A nanobody against a helix and strand of a bacterial UPF0102 protein

A site that combines a helix with a neighbouring strand poses a mixed problem in recognition. The helix offers mostly nonpolar side chains, interrupted by an aspartate, while the strand offers backbone hydrogen bonds and a glutamine, with an arginine on the adjoining loop. The target presenting this surface is the bacterial UPF0102 protein SAMN02745124_01846. All structures and binding effects described here are computed, and none has been measured.

Target sequence: MSRQRSETGKQGEQLAADFLVAAGYRIVARNYREKCGEIDIIARDGPTWVFIEVKARRSRRYGAPIEAVTSHKQRQISATALLYLSRHGLLEAPARFDVVGIDLADAVRPQIVHLKDAFSTS

Starting nanobody: EVQLLESGGGEVQPGGSLRLSCAASGFTLSSDYMSWYRQAPGKQREWVSVIRRDGSTKYAESVKGRFTISRDNAKNTLYLQMSSLRAEDTAVYYCARYYRESPTYYYYSWGQGTLVTVKP

In silico complex, binder last:
């Protein structure tokens, strides 16, 4: 299933990728797609494979909580990540699921929230 | 007041060199992640390089081996030494700051930019 993206979503994904690189992550893939779902960013945090959902918005003001990833979306991301790991022989590698929130309420000063281990399969 | 002021841009021949500077005020440059970005005409702004608080660096593949990011903590200034310049390096170059206001929130902040033109 492919994902339609707004201009805010495109900006948010780019800023998330830039932030992750600045924070020491290595970006492996973006917009990885399988029939079961898609993953916005796949990255490495040292030995750990990180599957990242990006949530971009323009709130009225900073500080609003980031919306939770729905159970349905969690299952899609998890299934897609499993396929990625299987195809690359990485089933024994450490892995986690993160959320990066980007708020463009002030375009001159975007806000970034990085929620590590935002959900799990176990 | 936090400010980032880029300078050092100009025209250069292919294969030439330039050193860009970003003078920072209102914060201690070494306390943050500092980056260079660039924006070519008609293109999206792209990341070029980062220097982290511990001094470690990373580069976009397109500039690796040709550009060097560094800082002078005494002058509170970020640098980008560019060598072996190519036409595709023509862009406005921006100094950028990532900083934290809490363990949870990070922000980007940008300078005004300095133009680098590599003649064809």

Numbering is sequential along each chain and follows no antibody scheme. Each step makes substitutions in the template, the best nanobody so far, and is compared with it.

The first step changes Tyr33 to Trp in CDR1, Arg52 to Ser in CDR2 and Tyr98 to Trp in CDR3. On the target helix, Tyr33 rests against Ala22 and Ala23, Arg52 hydrogen-bonds to the backbone of Val21 and Ala22, and Tyr98 meets Phe19 and Ala22. The variant ranks worse and cannot be placed reliably. Crowding and lost hydrogen bonds are both plausible causes.

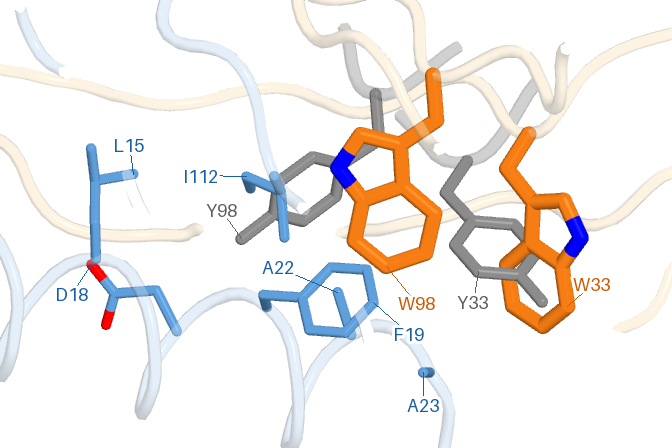
Tyr98 to Trp and Tyr33 to Trp, with old side chains gray, new ones orange and target residues, including Phe19 and Ala22, blue. The close-ups each come from a single predicted structure, whose polar contacts are dashed; the description keeps to bonds found in a majority of the models.

Next come Val50 to Leu in CDR2 and Tyr107 to Ser in CDR3. The valine touches target Ala22, while the tyrosine lies against target Arg109 and Gln111 and hydrogen-bonds to the latter. Predicted affinity is lower. The geometry is uncertain, but serine is probably too short to replace the ring.

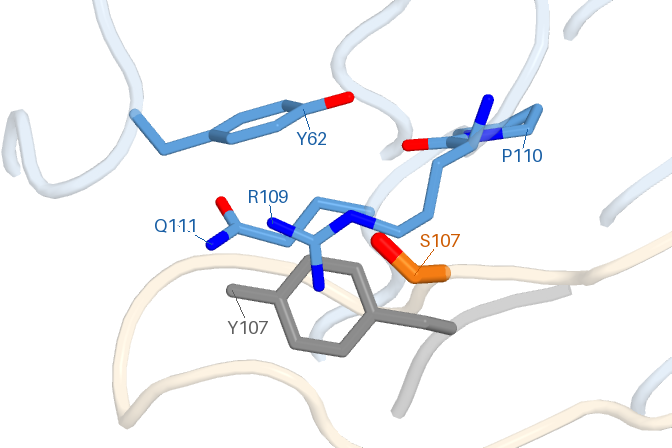
Tyr107 to Ser, overlaid on the template pose near target Arg109 and Gln111.

The third step stays within CDR3: Tyr99 to Ile, Thr104 to Ala and Tyr107 to Asn. The tyrosines hydrogen-bond to target Arg109 and Gln111 respectively, and the threonine grazes the target strand. The combination is predicted to be damaging. No dependable pose results, though losing both phenol groups may contribute.

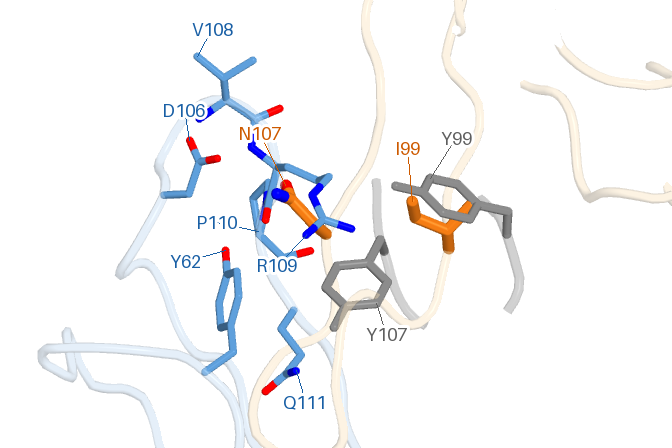
Tyr107 to Asn and Tyr99 to Ile, overlaid on the template pose near target Arg109 and Gln111.

Arg52 to Asn and Thr104 to Met then accompany Tyr106 to Leu. This CDR3 tyrosine touches target Phe19 and pairs its backbone with target Ile112. The variant comes out behind in the prediction, with its placement unresolved. Asparagine may fall short of the helix backbone, and leucine may cover the phenylalanine less well.

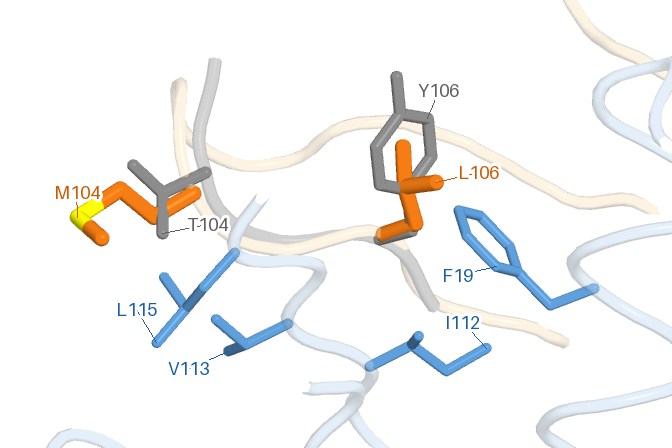
Tyr106 to Leu and Thr104 to Met, overlaid on the template pose near target Phe19, Ile112 and Leu115.

The fifth step combines Lys58 to Ala in CDR2 with Tyr98 to Phe and Tyr105 to Leu in CDR3. Lys58 touches target Val21, Tyr98 faces the helix, and Tyr105 lies over target Gln111 and Val113. The modelled interaction gets much stronger, and this variant becomes the template. Phe98 contacts target Leu15, Asp18, Phe19, Ala22 and Ile112, Leu105 keeps only Gln111, and Ala58 has no lasting partner. Binder Tyr108 loses its contacts with target Phe19 and Ile112. Removing a hydroxyl may let ring 98 settle between helix and strand, although its contribution is not isolated.

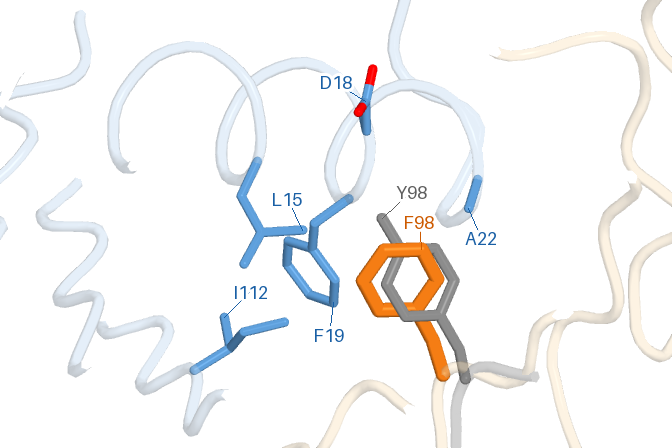
Tyr98 to Phe among target Leu15, Asp18, Phe19, Ala22 and Ile112.

Arg52 to Thr and Tyr107 to Trp follow, replacing hydrogen-bond partners of the target's helix backbone and Gln111. Predicted affinity is much lower. Thr52 only brushes target Ala22, and Phe98 loses target Leu15. Trp107 spreads over target Tyr62, Arg109 and Gln111, but the extra surface apparently cannot repay the missing hydrogen bonds.

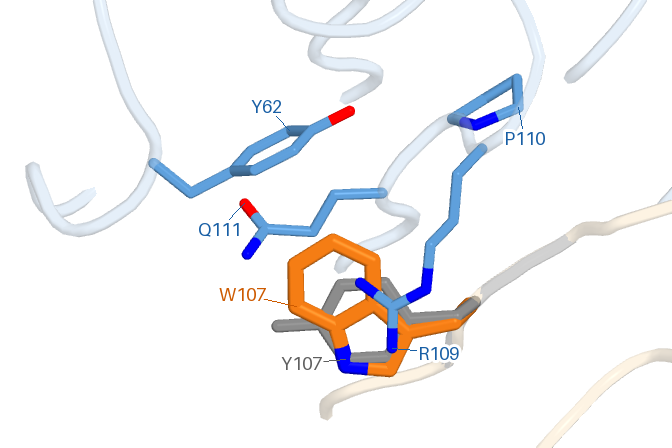
Tyr107 to Trp beside target Tyr62, Arg109 and Gln111.

The seventh step makes Phe98 to Asp, Leu105 to Tyr and Tyr107 to Leu. The phenylalanine sits between helix and strand, and the other two touch target Gln111. This variant ranks far worse and has no trustworthy pose. A carboxylate among nonpolar groups, close to target Asp18, is a likely liability.

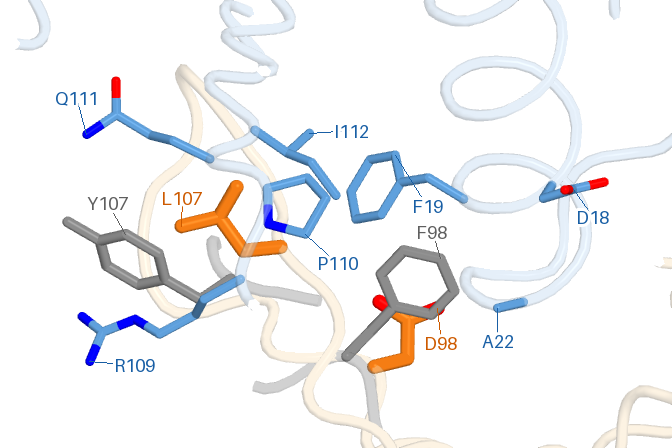
Phe98 to Asp and Tyr107 to Leu, overlaid on the template pose near target Asp18, Phe19 and Gln111.

The next substitutions are Tyr99 to His, Leu105 to Tyr and Tyr108 to Val, all in CDR3. Tyr99 now lacks a stable contact, Leu105 meets target Gln111, and Tyr108 touches target Leu15 while pairing backbones with target Pro110. The variant comes out far ahead in the prediction and becomes the template. Binder Val108 keeps the backbone bond and nestles against target Pro110 and Ile112, suggesting that a compact branched group fits better. Tyr105 reaches target Val113, His99 has no steady partner, and target Asp18 loses contact with Phe98 but gains a hydrogen bond from framework Tyr37.

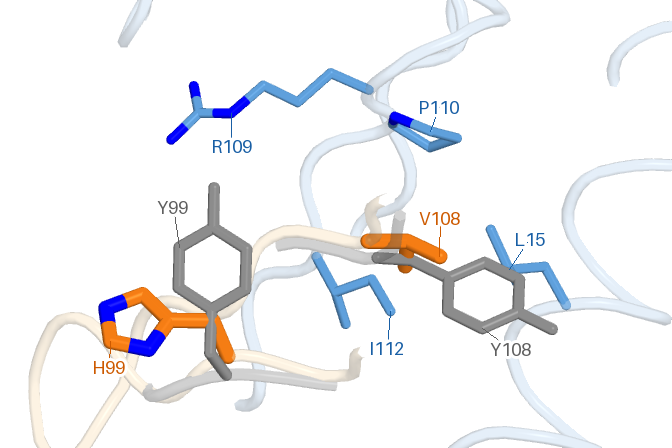
Tyr108 to Val and Tyr99 to His near target Leu15, Arg109, Pro110 and Ile112.

The ninth step changes the unengaged His99 to Tyr, and Tyr105, on target Val113, to Thr. The pair is predicted to be advantageous, and both substitutions enter the template. Thr105 touches target Gln111, while Tyr99 skims target Arg109, which gains a salt bridge with Glu101 of CDR3. That bridge may help, as may threonine's preference for an extended backbone.

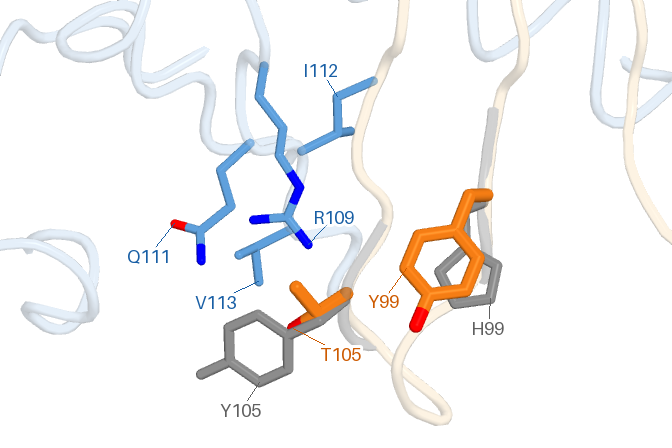
Tyr105 to Thr and His99 to Tyr near target Arg109, Gln111 and Val113.

Tyr33 to Asn, Glu101 to Lys and Tyr107 to Phe then alter partners of target Ala22 and Ala23, Arg109, and Gln111. The modelled interaction gets much weaker. Asn33 hydrogen-bonds to the Ala22 backbone but leaves Ala23, Lys101 finds no stable partner, and Phe107 keeps its packing without the hydrogen bond. Charge reversal beside an arginine probably adds to the cost.

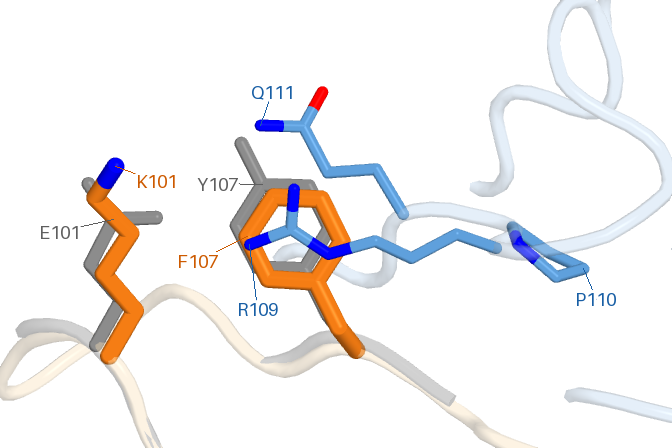
Tyr107 to Phe and Glu101 to Lys beside target Arg109 and Gln111.

The eleventh step pairs Tyr33 to Trp, at the helix alanines, with Thr104 to Gly. In this template Thr104 touches target Leu115 and shares a backbone hydrogen bond with target His114. The variant ranks far worse. Trp33 adds target Phe19, while Gly104 keeps the bond but loses Leu115. Glycine may loosen the loop, or the indole may fit awkwardly.

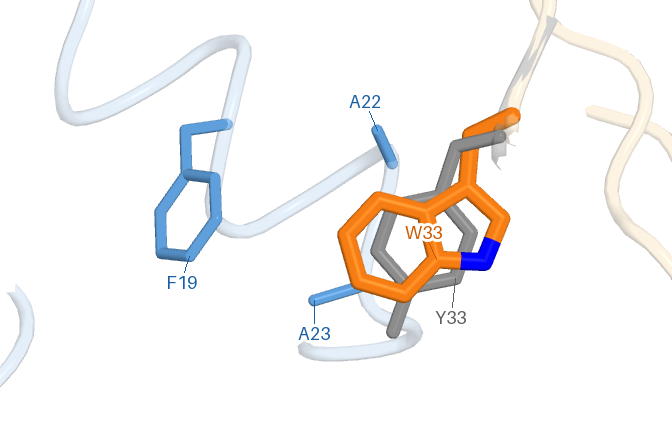
Tyr33 to Trp against target Phe19, Ala22 and Ala23.

Next are Tyr33 to Pro and Arg52 to Tyr, both facing the helix, with Val108 to Thr, where the binder's valine touches target Leu15 and Ile112. Predicted affinity is far lower, and the arrangement is unclear. Proline may distort the backbone, tyrosine is unlikely to reproduce arginine's hydrogen bonds, and threonine brings a hydroxyl into nonpolar surroundings.

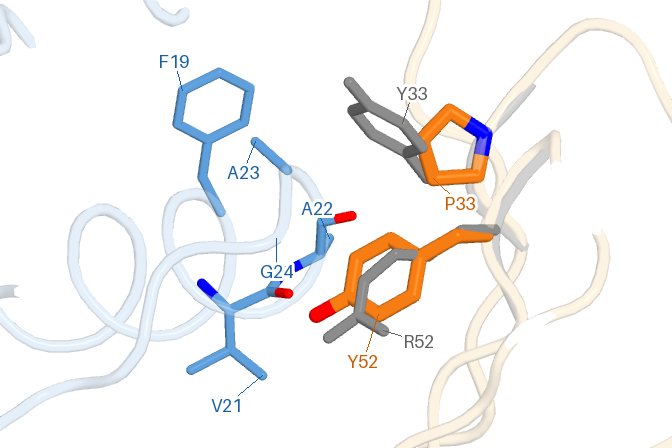
Arg52 to Tyr and Tyr33 to Pro, overlaid on the template pose near target Val21, Ala22 and Ala23.

The thirteenth step introduces Phe98 to Lys, Tyr107 to Asp and Val108 to Glu. The phenylalanine and valine share target Leu15 and Ile112, and the tyrosine holds target Gln111. The set is predicted to be severely damaging. With no reliable structure, the cost of burying charges is only a likely explanation.

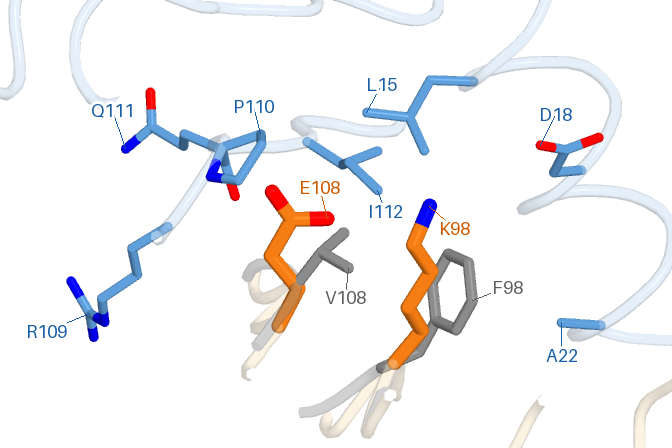
Val108 to Glu and Phe98 to Lys, overlaid on the template pose near target Leu15, Asp18 and Ile112.

Tyr33 to Trp and Thr104 to Gly return, now with Thr105 to Tyr at the contact with target Gln111. The variant comes out far behind in the prediction. Trp33 and Gly104 behave as before, and Tyr105 adds target Val113. Framework Arg45 engages target Gln14 and Asp18, and Tyr37 switches to the Asp18 backbone, while Val50 leaves target Ala22 and Arg52 loses its bond to target Val21. The nanobody seems to sit differently on the helix.

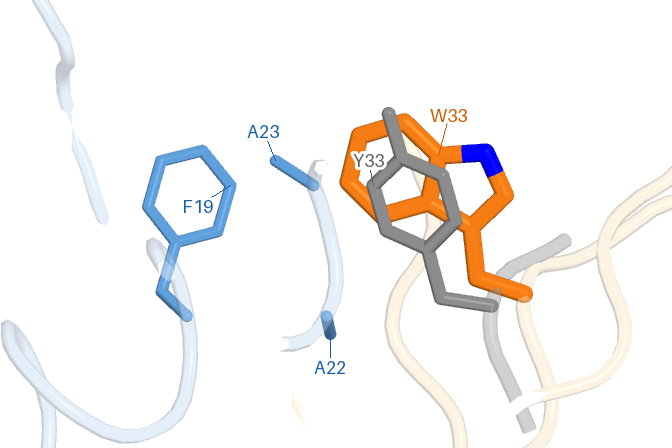
Tyr33 to Trp beside target Phe19, Ala22 and Ala23.

The fifteenth step joins Tyr33 to Trp and Thr105 to Tyr with Ser31 to Thr, at a CDR1 position without lasting contacts. The modelled interaction gets far weaker. Thr31 stays unengaged and the new rings again add target Phe19 and Val113, but Thr104 loses target His114 and Leu115. Trp33 recurs in several lower-ranked variants and is suspect, although it is never tested alone.

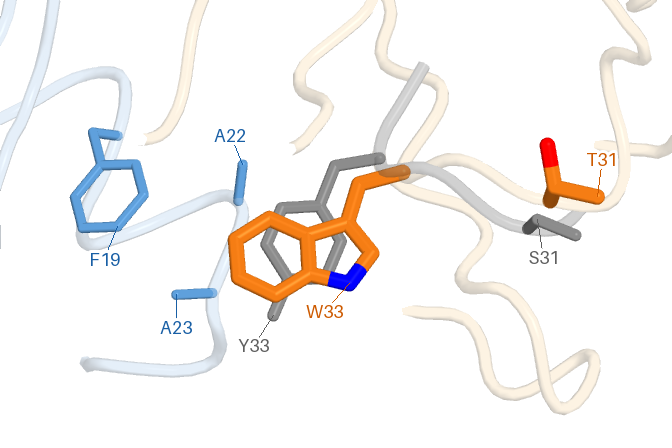
Tyr33 to Trp and Ser31 to Thr, with target Phe19, Ala22 and Ala23.

Tyr33 to Lys, Thr104 to Ala and Tyr106 to Arg replace side chains that touch the target's helix alanines, Leu115 and Phe19 respectively. The variant ranks much worse and gives no clear binding mode. Flexible cations are probably poor replacements for rings on these nonpolar surfaces.

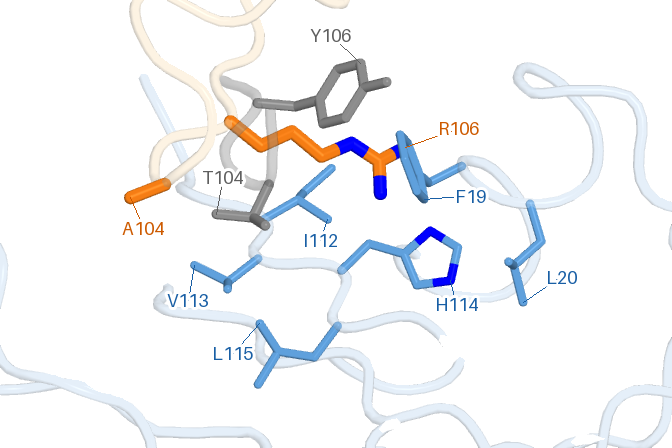
Tyr106 to Arg and Thr104 to Ala, overlaid on the template pose near target Phe19, Ile112 and Leu115.

The seventeenth step makes Tyr33 to Leu, Phe98 to Met and Tyr107 to Ser, at the target's alanines, the cleft between helix and strand, and Gln111. Predicted affinity is lower. Leu33 retains only target Ala22 and Met98 only target Phe19, Ser107 makes glancing contacts, and binder Val108 loses target Leu15. Thinner packing probably accounts for the decline.

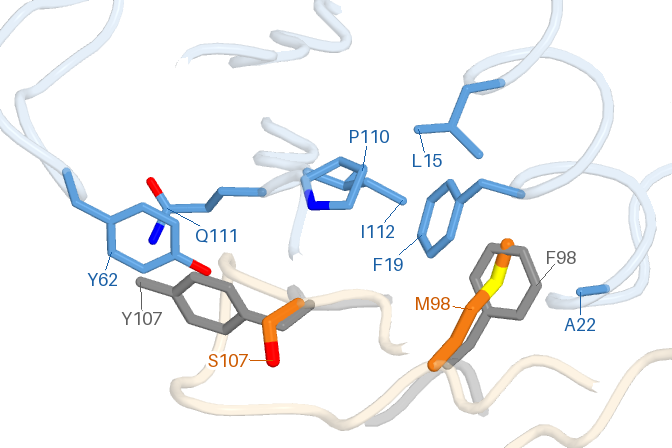
Phe98 to Met and Tyr107 to Ser near target Leu15, Phe19 and Gln111.

The best design overall is the template from the ninth step. It differs from the start by Lys58 to Ala, Tyr98 to Phe, Tyr105 to Thr and Tyr108 to Val, ranks far better, and has a confidently predicted interface.

Final nanobody: EVQLLESGGGEVQPGGSLRLSCAASGFTLSSDYMSWYRQAPGKQREWVSVIRRDGSTAYAESVKGRFTISRDNAKNTLYLQMSSLRAEDTAVYYCARFYRESPTTYYVSWGQGTLVTVKP

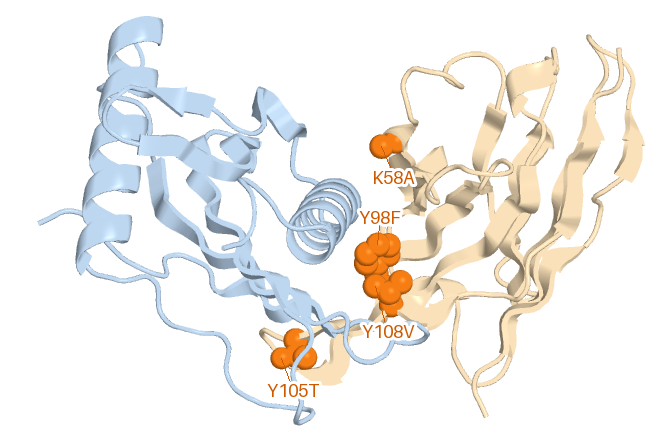
The final complex, with the target pale blue, the nanobody pale orange and side chains that differ from the start as orange spheres.

The predictions favor a binder with nonpolar side chains against target Leu15 and Ile112, here Phe98 and a compact Val108. Along the strand and adjoining loop, they favor backbone pairing of binder positions 104, 106 and 108 with target His114, Ile112 and Pro110. That pairing is supported by threonines at 104 and 105, Tyr106 on target Phe19, Tyr107 hydrogen-bonded to target Gln111, and Glu101 opposite target Arg109. On the helix, Tyr33 covers the alanines and Arg52 bonds to the backbone, with binder Tyr37, Trp47 and Val50 completing the contact. Because substitutions always come in groups, each preference is an inference. The predictions argue against charges at binder positions 33, 98 and 106 to 108, a cation at 101, tryptophan at 33, and giving up the hydrogen bonds of Arg52 or Tyr107.